Substitutions in a minibinder against Pyrococcus abyssi RNA-binding protein PAB1135

Target sequence: MAGKLQAHNIRIRTFIHATEDPEKVLEALETLFPEEISPKDVEFEVIETEGYFGNPILVVDAEIKHSRNIRKFLENLRGLLSKEDRKYLWEHAEEKVDETGTFYIRFDKQKAYLGEVKVSEGEDVIHVRIKVKAFPMKKEAVVKAVREWLEGED

Starting binder sequence: NPRYLLVKMKIKLKEPTWKSVRKALAHLIELGYEIADKYYEENPDISPSTPLILDVEVEDKPEGVGYKIDFYAGDELVKTYYGIV

A model of the two together, with the target as the first chain:
């Protein structure tokens, strides 16, 4: 399937710092989800962890496992990416795929709260982790699949 | 003293919206802190590595979004809570 990316799961993670309104941070997370994905099909976990200098930080994880919803998420996400961001991700795809075949994208959390999807290498981000299906399951095949997906038409 | 609070939410709303889910999760986070603080107060010698887990189901009720929380300390079910968001 040219231009389509297959994955085992998608995990979306962000952080709620002690000074932040949890509902506003969750609203930022929501920006990445198409309305065609029912919230009931998303698994949510919140983990308290110790942040810098011992201040508590909440880690919010949302997971999509069903292949139909994975497809919807990836097609929606590609359509939200600017031409500039697609090019950036294409150029850095080798750096953004790890040895397990997971593709990592980071988005600006503050812009997501405002409804804008923008790739960011900053500190205050939403992490998207895509465990890519490729054959063979090797980094180079995963990078190729990611690049083909970024080149695809919506 | 590190804490391991985990909130797992399973959504059984008939017609959930992202807004209703967001509000429910935000409320459950706040409630999770309250439950954990009370547990630590009552159990001062609990191991800091023992995870405190809120296994939550949310569902429709006539009066709003209902929740059922099974609260675990490690593998032990400590208490079940019911409420409305």
């Amino acid at each position: 399937m040219a231009g389509k990316l297959q994955a085992h799961n998608i995990r979306i993670r962000t952080f709620i710092h002690a000074t932040e309104d949890p509902e506003k941070v969750l609203e930022a997370l929501e920006t990445l989800f198409p309305e065609e994905i029912s919230p009931k099909d998303v698994e949510f976990e919140v983990i308290e962890t110790e942040g810098y200098f011992g201040n508590p930080i909440l880690v919010v994880d949302a997971e999509i496992k069903h292949s139909r919803n994975i497809r919807k998420f990836l097609e929606n996400l590609r359509g939200l990416l600017s031409k500039e961001d697609r090019k950036y991700l294409w150029e850095h795809a080798e750096e953004k795929v790890d040895e397990t075949g997971t593709f990592y994208i980071r988005f600006d959390k503050q812009k997501a709260y405002l409804g804008e999807v923008k790739v960011s290498e900053g500190e205050d981000v939403i992490h998207v982790r895509i465990k890519v299906k490729a054959f063979p399951m090797k980094k180079e095949a995963v990078v190729k699949a990611v690049r083909e997906w970024l080149e695809g038409e919506d | 003293n590190p804490r391991y609070l985990l909130v797992k939410m399973k959504i059984k709303l008939k017609e959930p919206t992202w807004k209703s889910v967001r509000k429910a999760l935000a409320h459950l986070i706040e409630l999770g802190y309250e439950i954990a603080d009370k547990y630590y107060e009552e159990n001062p010698d609990i191991s800091p590595s023992t995870p405190l887990i809120l296994d939550v189901e949310v569902e429709d009720k006539p009066e709003g979004v209902g929740y059922k929380i099974d609260f675990y300390a490690g593998d032990e079910l400590v208490k079940t809570y019911y409420g409305i968001v």

The site on PAB1135 combined a strand (E43 to E48), an acidic helix face (E23, E27, E30) and a nonpolar patch (L26, F33, P39, F44, V46). The 85-residue binder paired its backbone with the strand and laid its first helix across the patch. Every structure and binding outcome described here was computed rather than measured. Each design was compared with the baseline, the best design up to that point, and substitutions were carried forward only where stated.

(1) With L5->K/L13->P/L25->V, the binder was predicted to bind about as readily as before. Binder P13 reached target P39 and F44, whereas leucine had only grazed K40. The shorter V25 kept target L26 but lost F44 and V46, and K5 lacked the backbone hydrogen bond to target E48. Gains and losses may have cancelled.

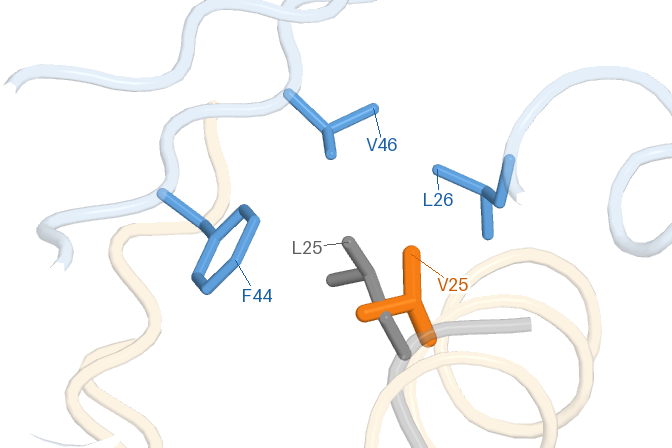
L25->V beside target L26, F44 and V46, with the old side chain gray, the new one orange and target residues blue. Here and below, any dashes link polar atoms that lie close in one sampled model; some don't hold up in repeat predictions, and the text doesn't count them.

(2) Given L6->K/V7->P/K8->P, expected binding was greatly diminished. Binder K6 formed a salt bridge with target E48, but P7, lacking an amide hydrogen, lost the backbone bond to target V46. The binder shifted, its M9 pairing with target V46 instead of F44. Two adjacent prolines may have disrupted strand pairing.

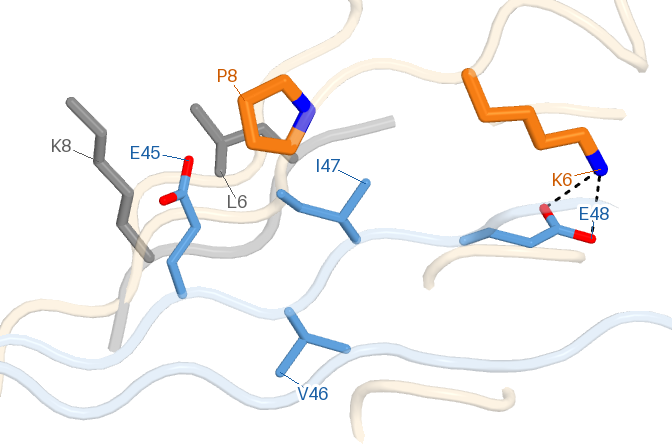
L6->K and K8->P near target E45 to E48, with the old binder laid onto the new pose.

(3) Introducing V21->F left predicted binding about steady. Phenylalanine lay against target P39 and F44, as valine had, so the larger helix side chain found no new partner. The backbone bond to target E48 passed from binder L5 to V7.

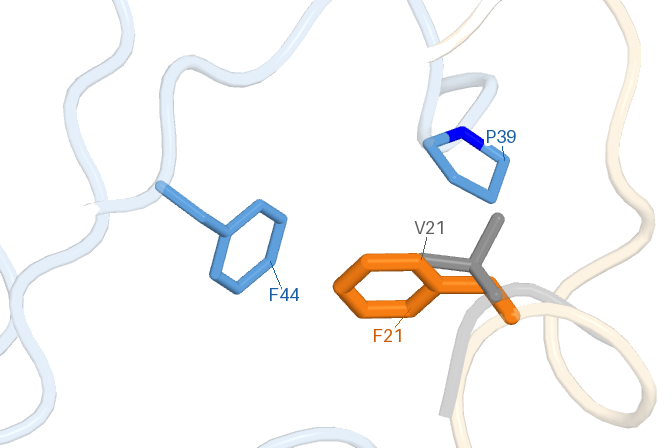
V21->F beside target P39 and F44.

(4) For this binder, I11->L/W18->L/E34->K was predicted to hinder binding severely, and no reliable placement emerged. Binder W18 had spanned target E30, F33, P39, V42 and F44 and hydrogen-bonded to the I37 backbone. Leucine offers neither that reach nor a side-chain donor, making it a plausible cause, although the other substitutions could have contributed.

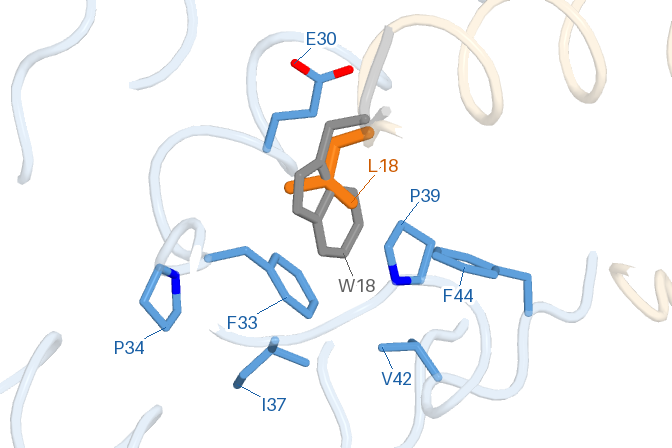
W18->L with target E30, F33, I37, P39 and F44.

(5) Modelled binding after I11->K was weaker. Isoleucine on the binder's first strand had rested against target P39, K40 and F44, while lysine made no lasting contact. A positive charge probably suited this largely nonpolar spot beside target K40 poorly.

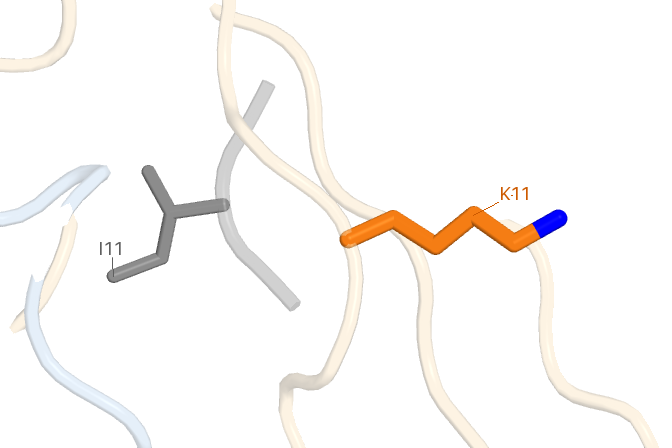
I11->K, with the old binder laid onto the new pose and no target residue near enough to draw.

(6) The L5->K substitution hurt predicted binding. This loop position lost its backbone bond to target E48, and binder V7 switched partners from target V46 to E48. Because lysine can make the same backbone bonds as leucine, the effect was presumably indirect, through loop conformation.

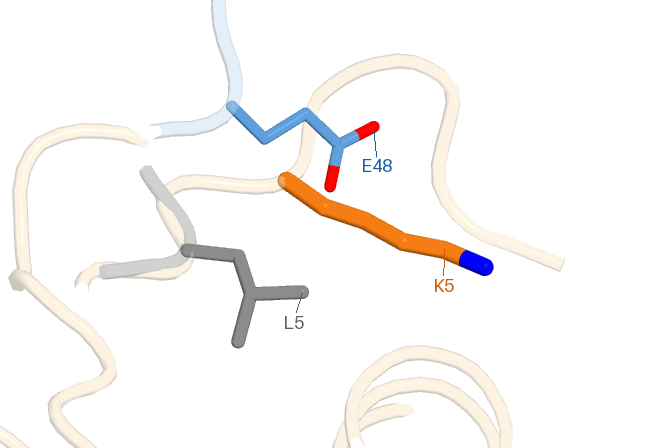
L5->K near target E48, with the old binder laid onto the new pose.

(7) With L13->W/W18->H/R22->Y, the binder was predicted to bind less readily. It shifted, and W13 covered target P39, K40 and F44, but H18 left the nonpolar patch for target E35. Binder Y22 could not keep arginine's salt bridges to target E23 and E30. These losses apparently outweighed the added packing.

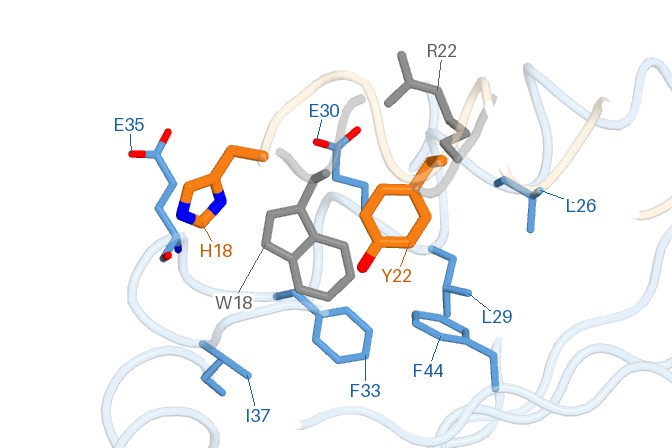
R22->Y and W18->H with target L26, E30, F33, E35 and F44.

(8) Given A26->Q, expected binding was sharply diminished. Alanine on the binder helix had sat against target E23. Glutamine met target P22 instead, and the binder moved, rearranging its strand pairing. The two helices may approach too closely here for a long side chain.

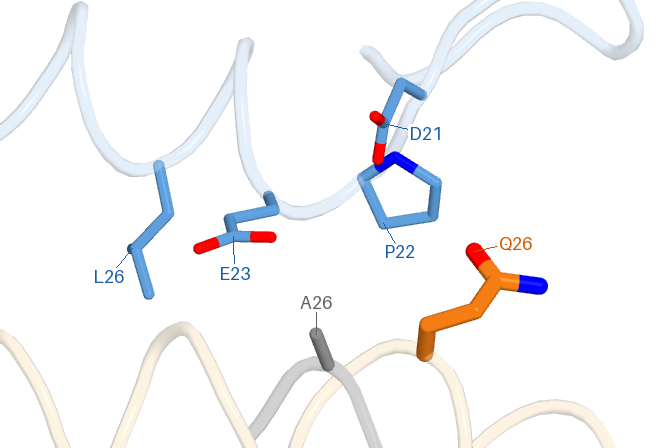
A26->Q beside target D21, P22, E23 and L26.

(9) Introducing R3->K/V7->P/W18->Y left predicted binding roughly unchanged, although the binder repositioned. Its K3 lost the salt bridge to target E48, and P7 the backbone bond to target V46. Binder Y18 kept target E30, P39 and the hydrogen bond to I37, suggesting that an aromatic donor of sufficient reach could partly replace tryptophan.

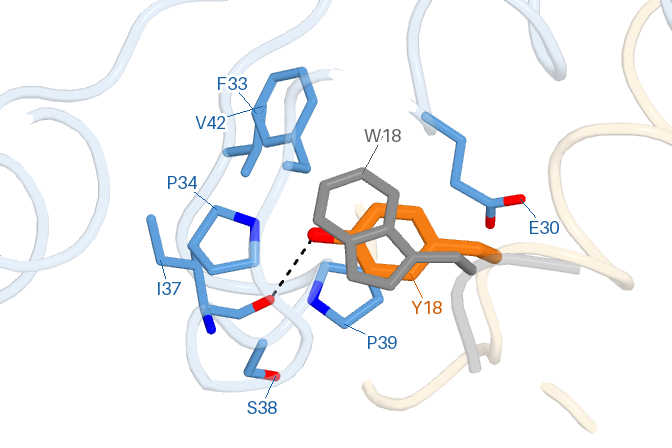
W18->Y with target E30, F33, I37, P39 and V42.

(10) For this binder, P16->Y/K19->N/R22->H hindered predicted binding. Binder Y16 still touched target P39, while N19 lost a marginal contact with target E30. In a shifted pose, H22 hydrogen-bonded to target E30 but formed no salt bridges. Removing two positive charges near the acidic helix was a likely cost.

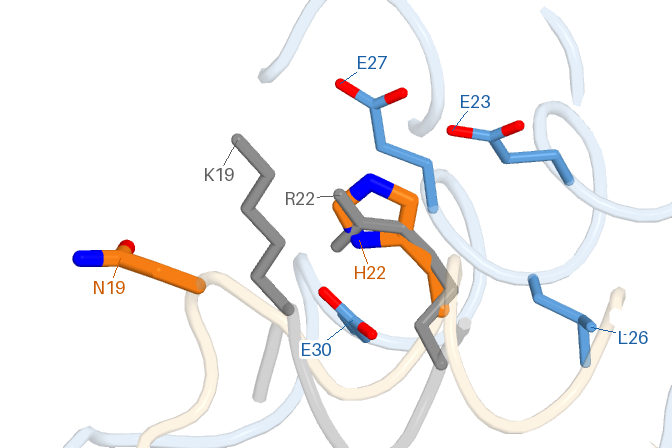
R22->H and K19->N with target E23, L26, E27 and E30.

(11) Modelled binding after L5->K/L13->P/P16->I was much stronger, and this design became the baseline. Binder P13 gained target P39 and F44, I16 stayed on P39, and binder M9 now paired with target V46. Since L5->K alone had been unfavorable, the benefit probably involved nonpolar packing by positions 13 and 16, though neither was tested alone.

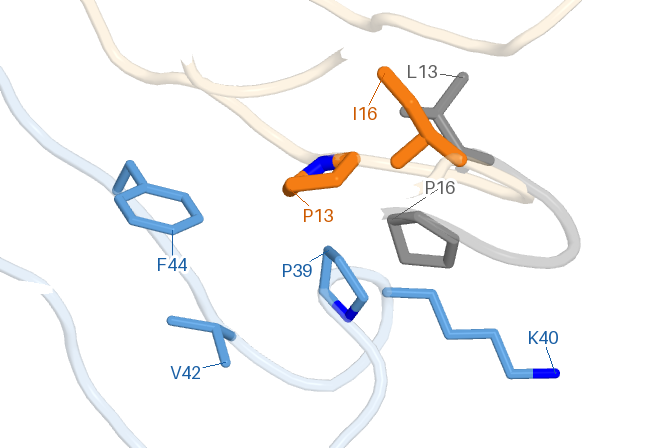
L13->P and P16->I near target P39, K40, V42 and F44, with the old binder laid onto the new pose.

(12) The Y4->V/P13->Y/L25->I combination hurt predicted binding. Binder Y13 kept proline's partners, and V4 lost only a glancing contact with target E48. The beta-branched I25 exchanged target F44 for P22, and binder I11 also stopped packing against F44. Poorer burial of that ring may explain the decline.

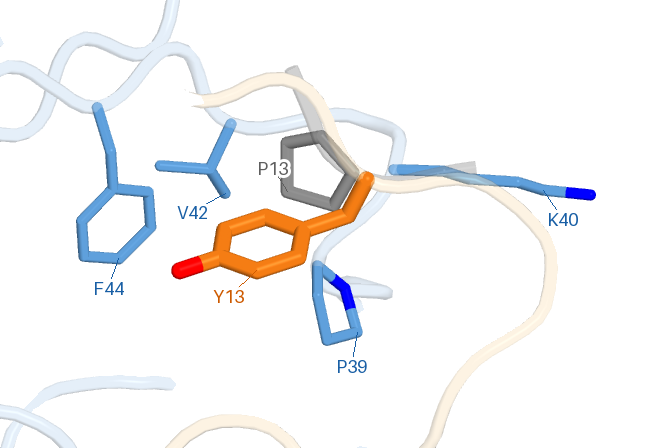
P13->Y beside target P39, K40, V42 and F44.

(13) With Y4->M/M9->F/T17->V, the binder was predicted to bind much as before. Its F9 retained the backbone bond to target V46 and added packing there, M4 reached target T49 and E50, and V17 remained peripheral. The extra contacts brought no evident net benefit.

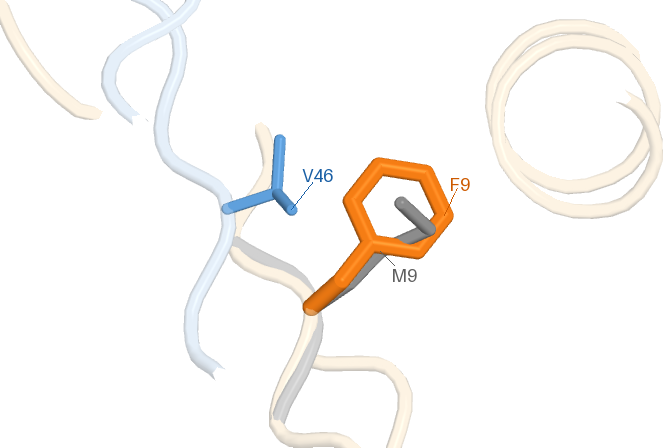
M9->F beside target V46.

(14) Given V21->F, expected binding was improved, and the substitution was carried forward. The ring again met target P39 and F44, while binder W18 traded target V42 for S38 and binder Y33 gained a hydrogen bond to target E48. The same substitution had been neutral in design 3, so its value apparently depended on the substitutions adopted since, perhaps those around target P39.

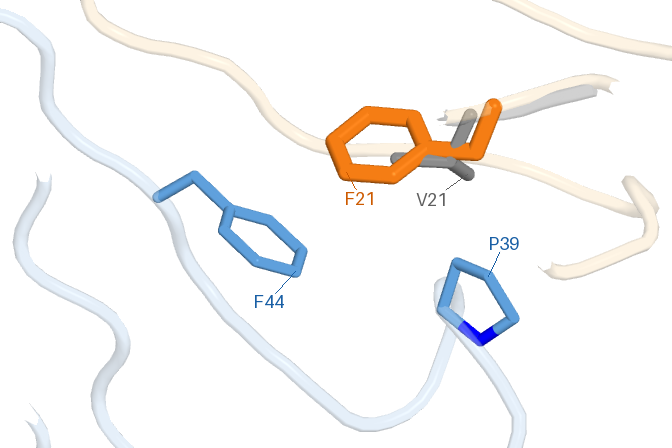
V21->F with target P39 and F44.

(15) Introducing P13->W/W18->M/R22->I gave far looser predicted binding. Binder W13 exchanged target F44 for K40, M18 stayed on the patch without the hydrogen bond to target I37, and I22 lost both salt bridges. As in design 7, packing seemed unable to replace the original polar interactions at binder positions 18 and 22.

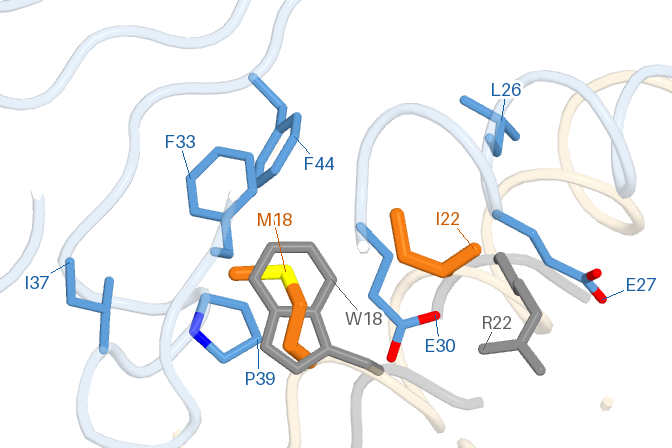
W18->M and R22->I with target L26, E27, E30, F33, I37, P39 and F44.

(16) For this binder, I11->M/S20->K/F21->M was predicted to hinder binding. Binder M11 kept the backbone bond to target F44 but no longer packed against it. M21 retained target P39 and F44, and K20 stayed off the interface. Flexible methionines may have filled the patch less snugly than isoleucine and phenylalanine.

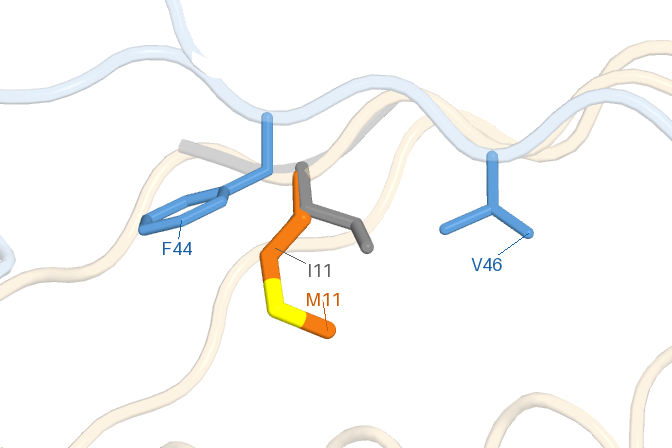
I11->M beside target F44 and V46.

(17) Modelled binding after K8->P/P13->A/P51->E was slightly stronger, making this the baseline. Binder P8 kept target I47, A13 kept target P39 but lost F44, and E51 made no stable contact. The contacts did not explain the small gain.

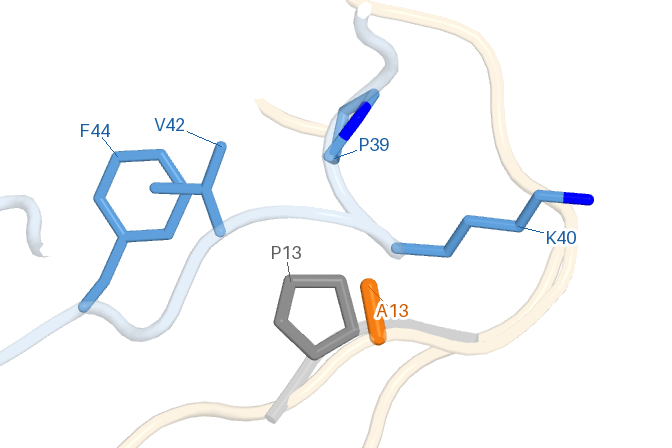
P13->A beside target P39, K40, V42 and F44.

(18) The I11->K substitution hurt predicted binding severely. Isoleucine had paired with the backbone of target F44 and packed against F44 and E45, whereas lysine only brushed target K40 and D41. The binder shifted and its M9 lost the bond to target V46. The penalty exceeded that in design 5, perhaps because position 11 now also anchored the strand pairing.

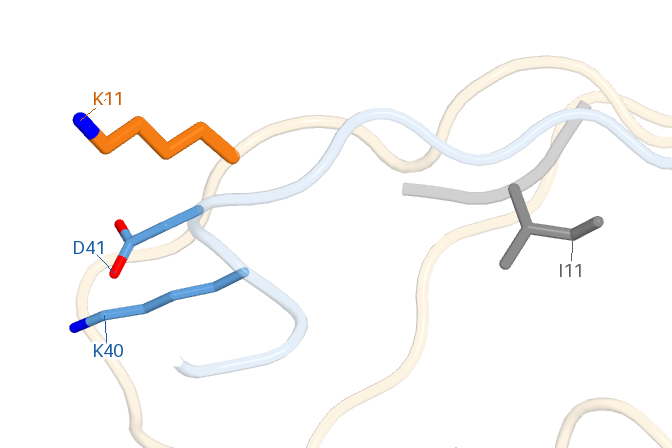
I11->K near target K40 and D41, with the old binder laid onto the new pose.

Design 17 was the best overall. It carried L5->K/K8->P/L13->A/P16->I/V21->F/P51->E relative to the start and was predicted to bind far better, with a confidently modelled interface.

Final binder sequence: NPRYKLVPMKIKAKEITWKSFRKALAHLIELGYEIADKYYEENPDISPSTELILDVEVEDKPEGVGYKIDFYAGDELVKTYYGIV

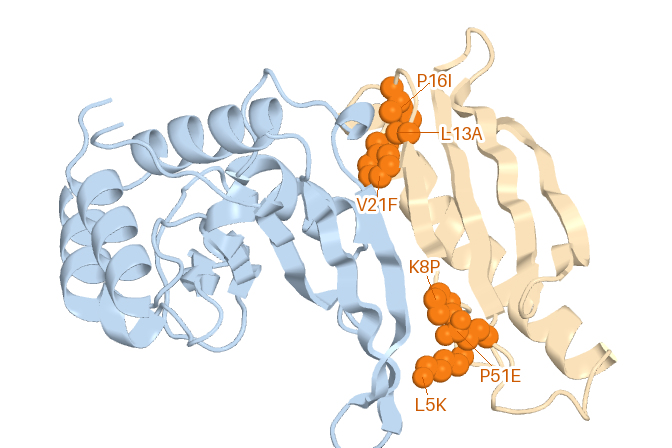
The final complex, with the target pale blue, the binder pale orange and side chains that differ from the start as orange spheres.

The predictions favored a binder that paired its backbone with the target strand, through positions 6, 9 and 11 to target E48, V46 and F44, and covered the adjoining patch with nonpolar side chains. Around target P39 and F44, the preferred combination was isoleucine at binder position 11, compact alanine or proline at 13, isoleucine at 16 and phenylalanine at 21. Position 18 suited a large aromatic able to hydrogen-bond to target I37, and position 22 an arginine facing target E30. Binder L25 and I29 extended the packing over target L26, V46 and L58, while binder Y33 bonded to target E48.

The predictions argued most directly against lysine at binder position 11, glutamine in place of the small A26, and L5->K on its own. Designs that removed R22, or reduced W18 to leucine, histidine or methionine, also fared worse, although each carried other substitutions.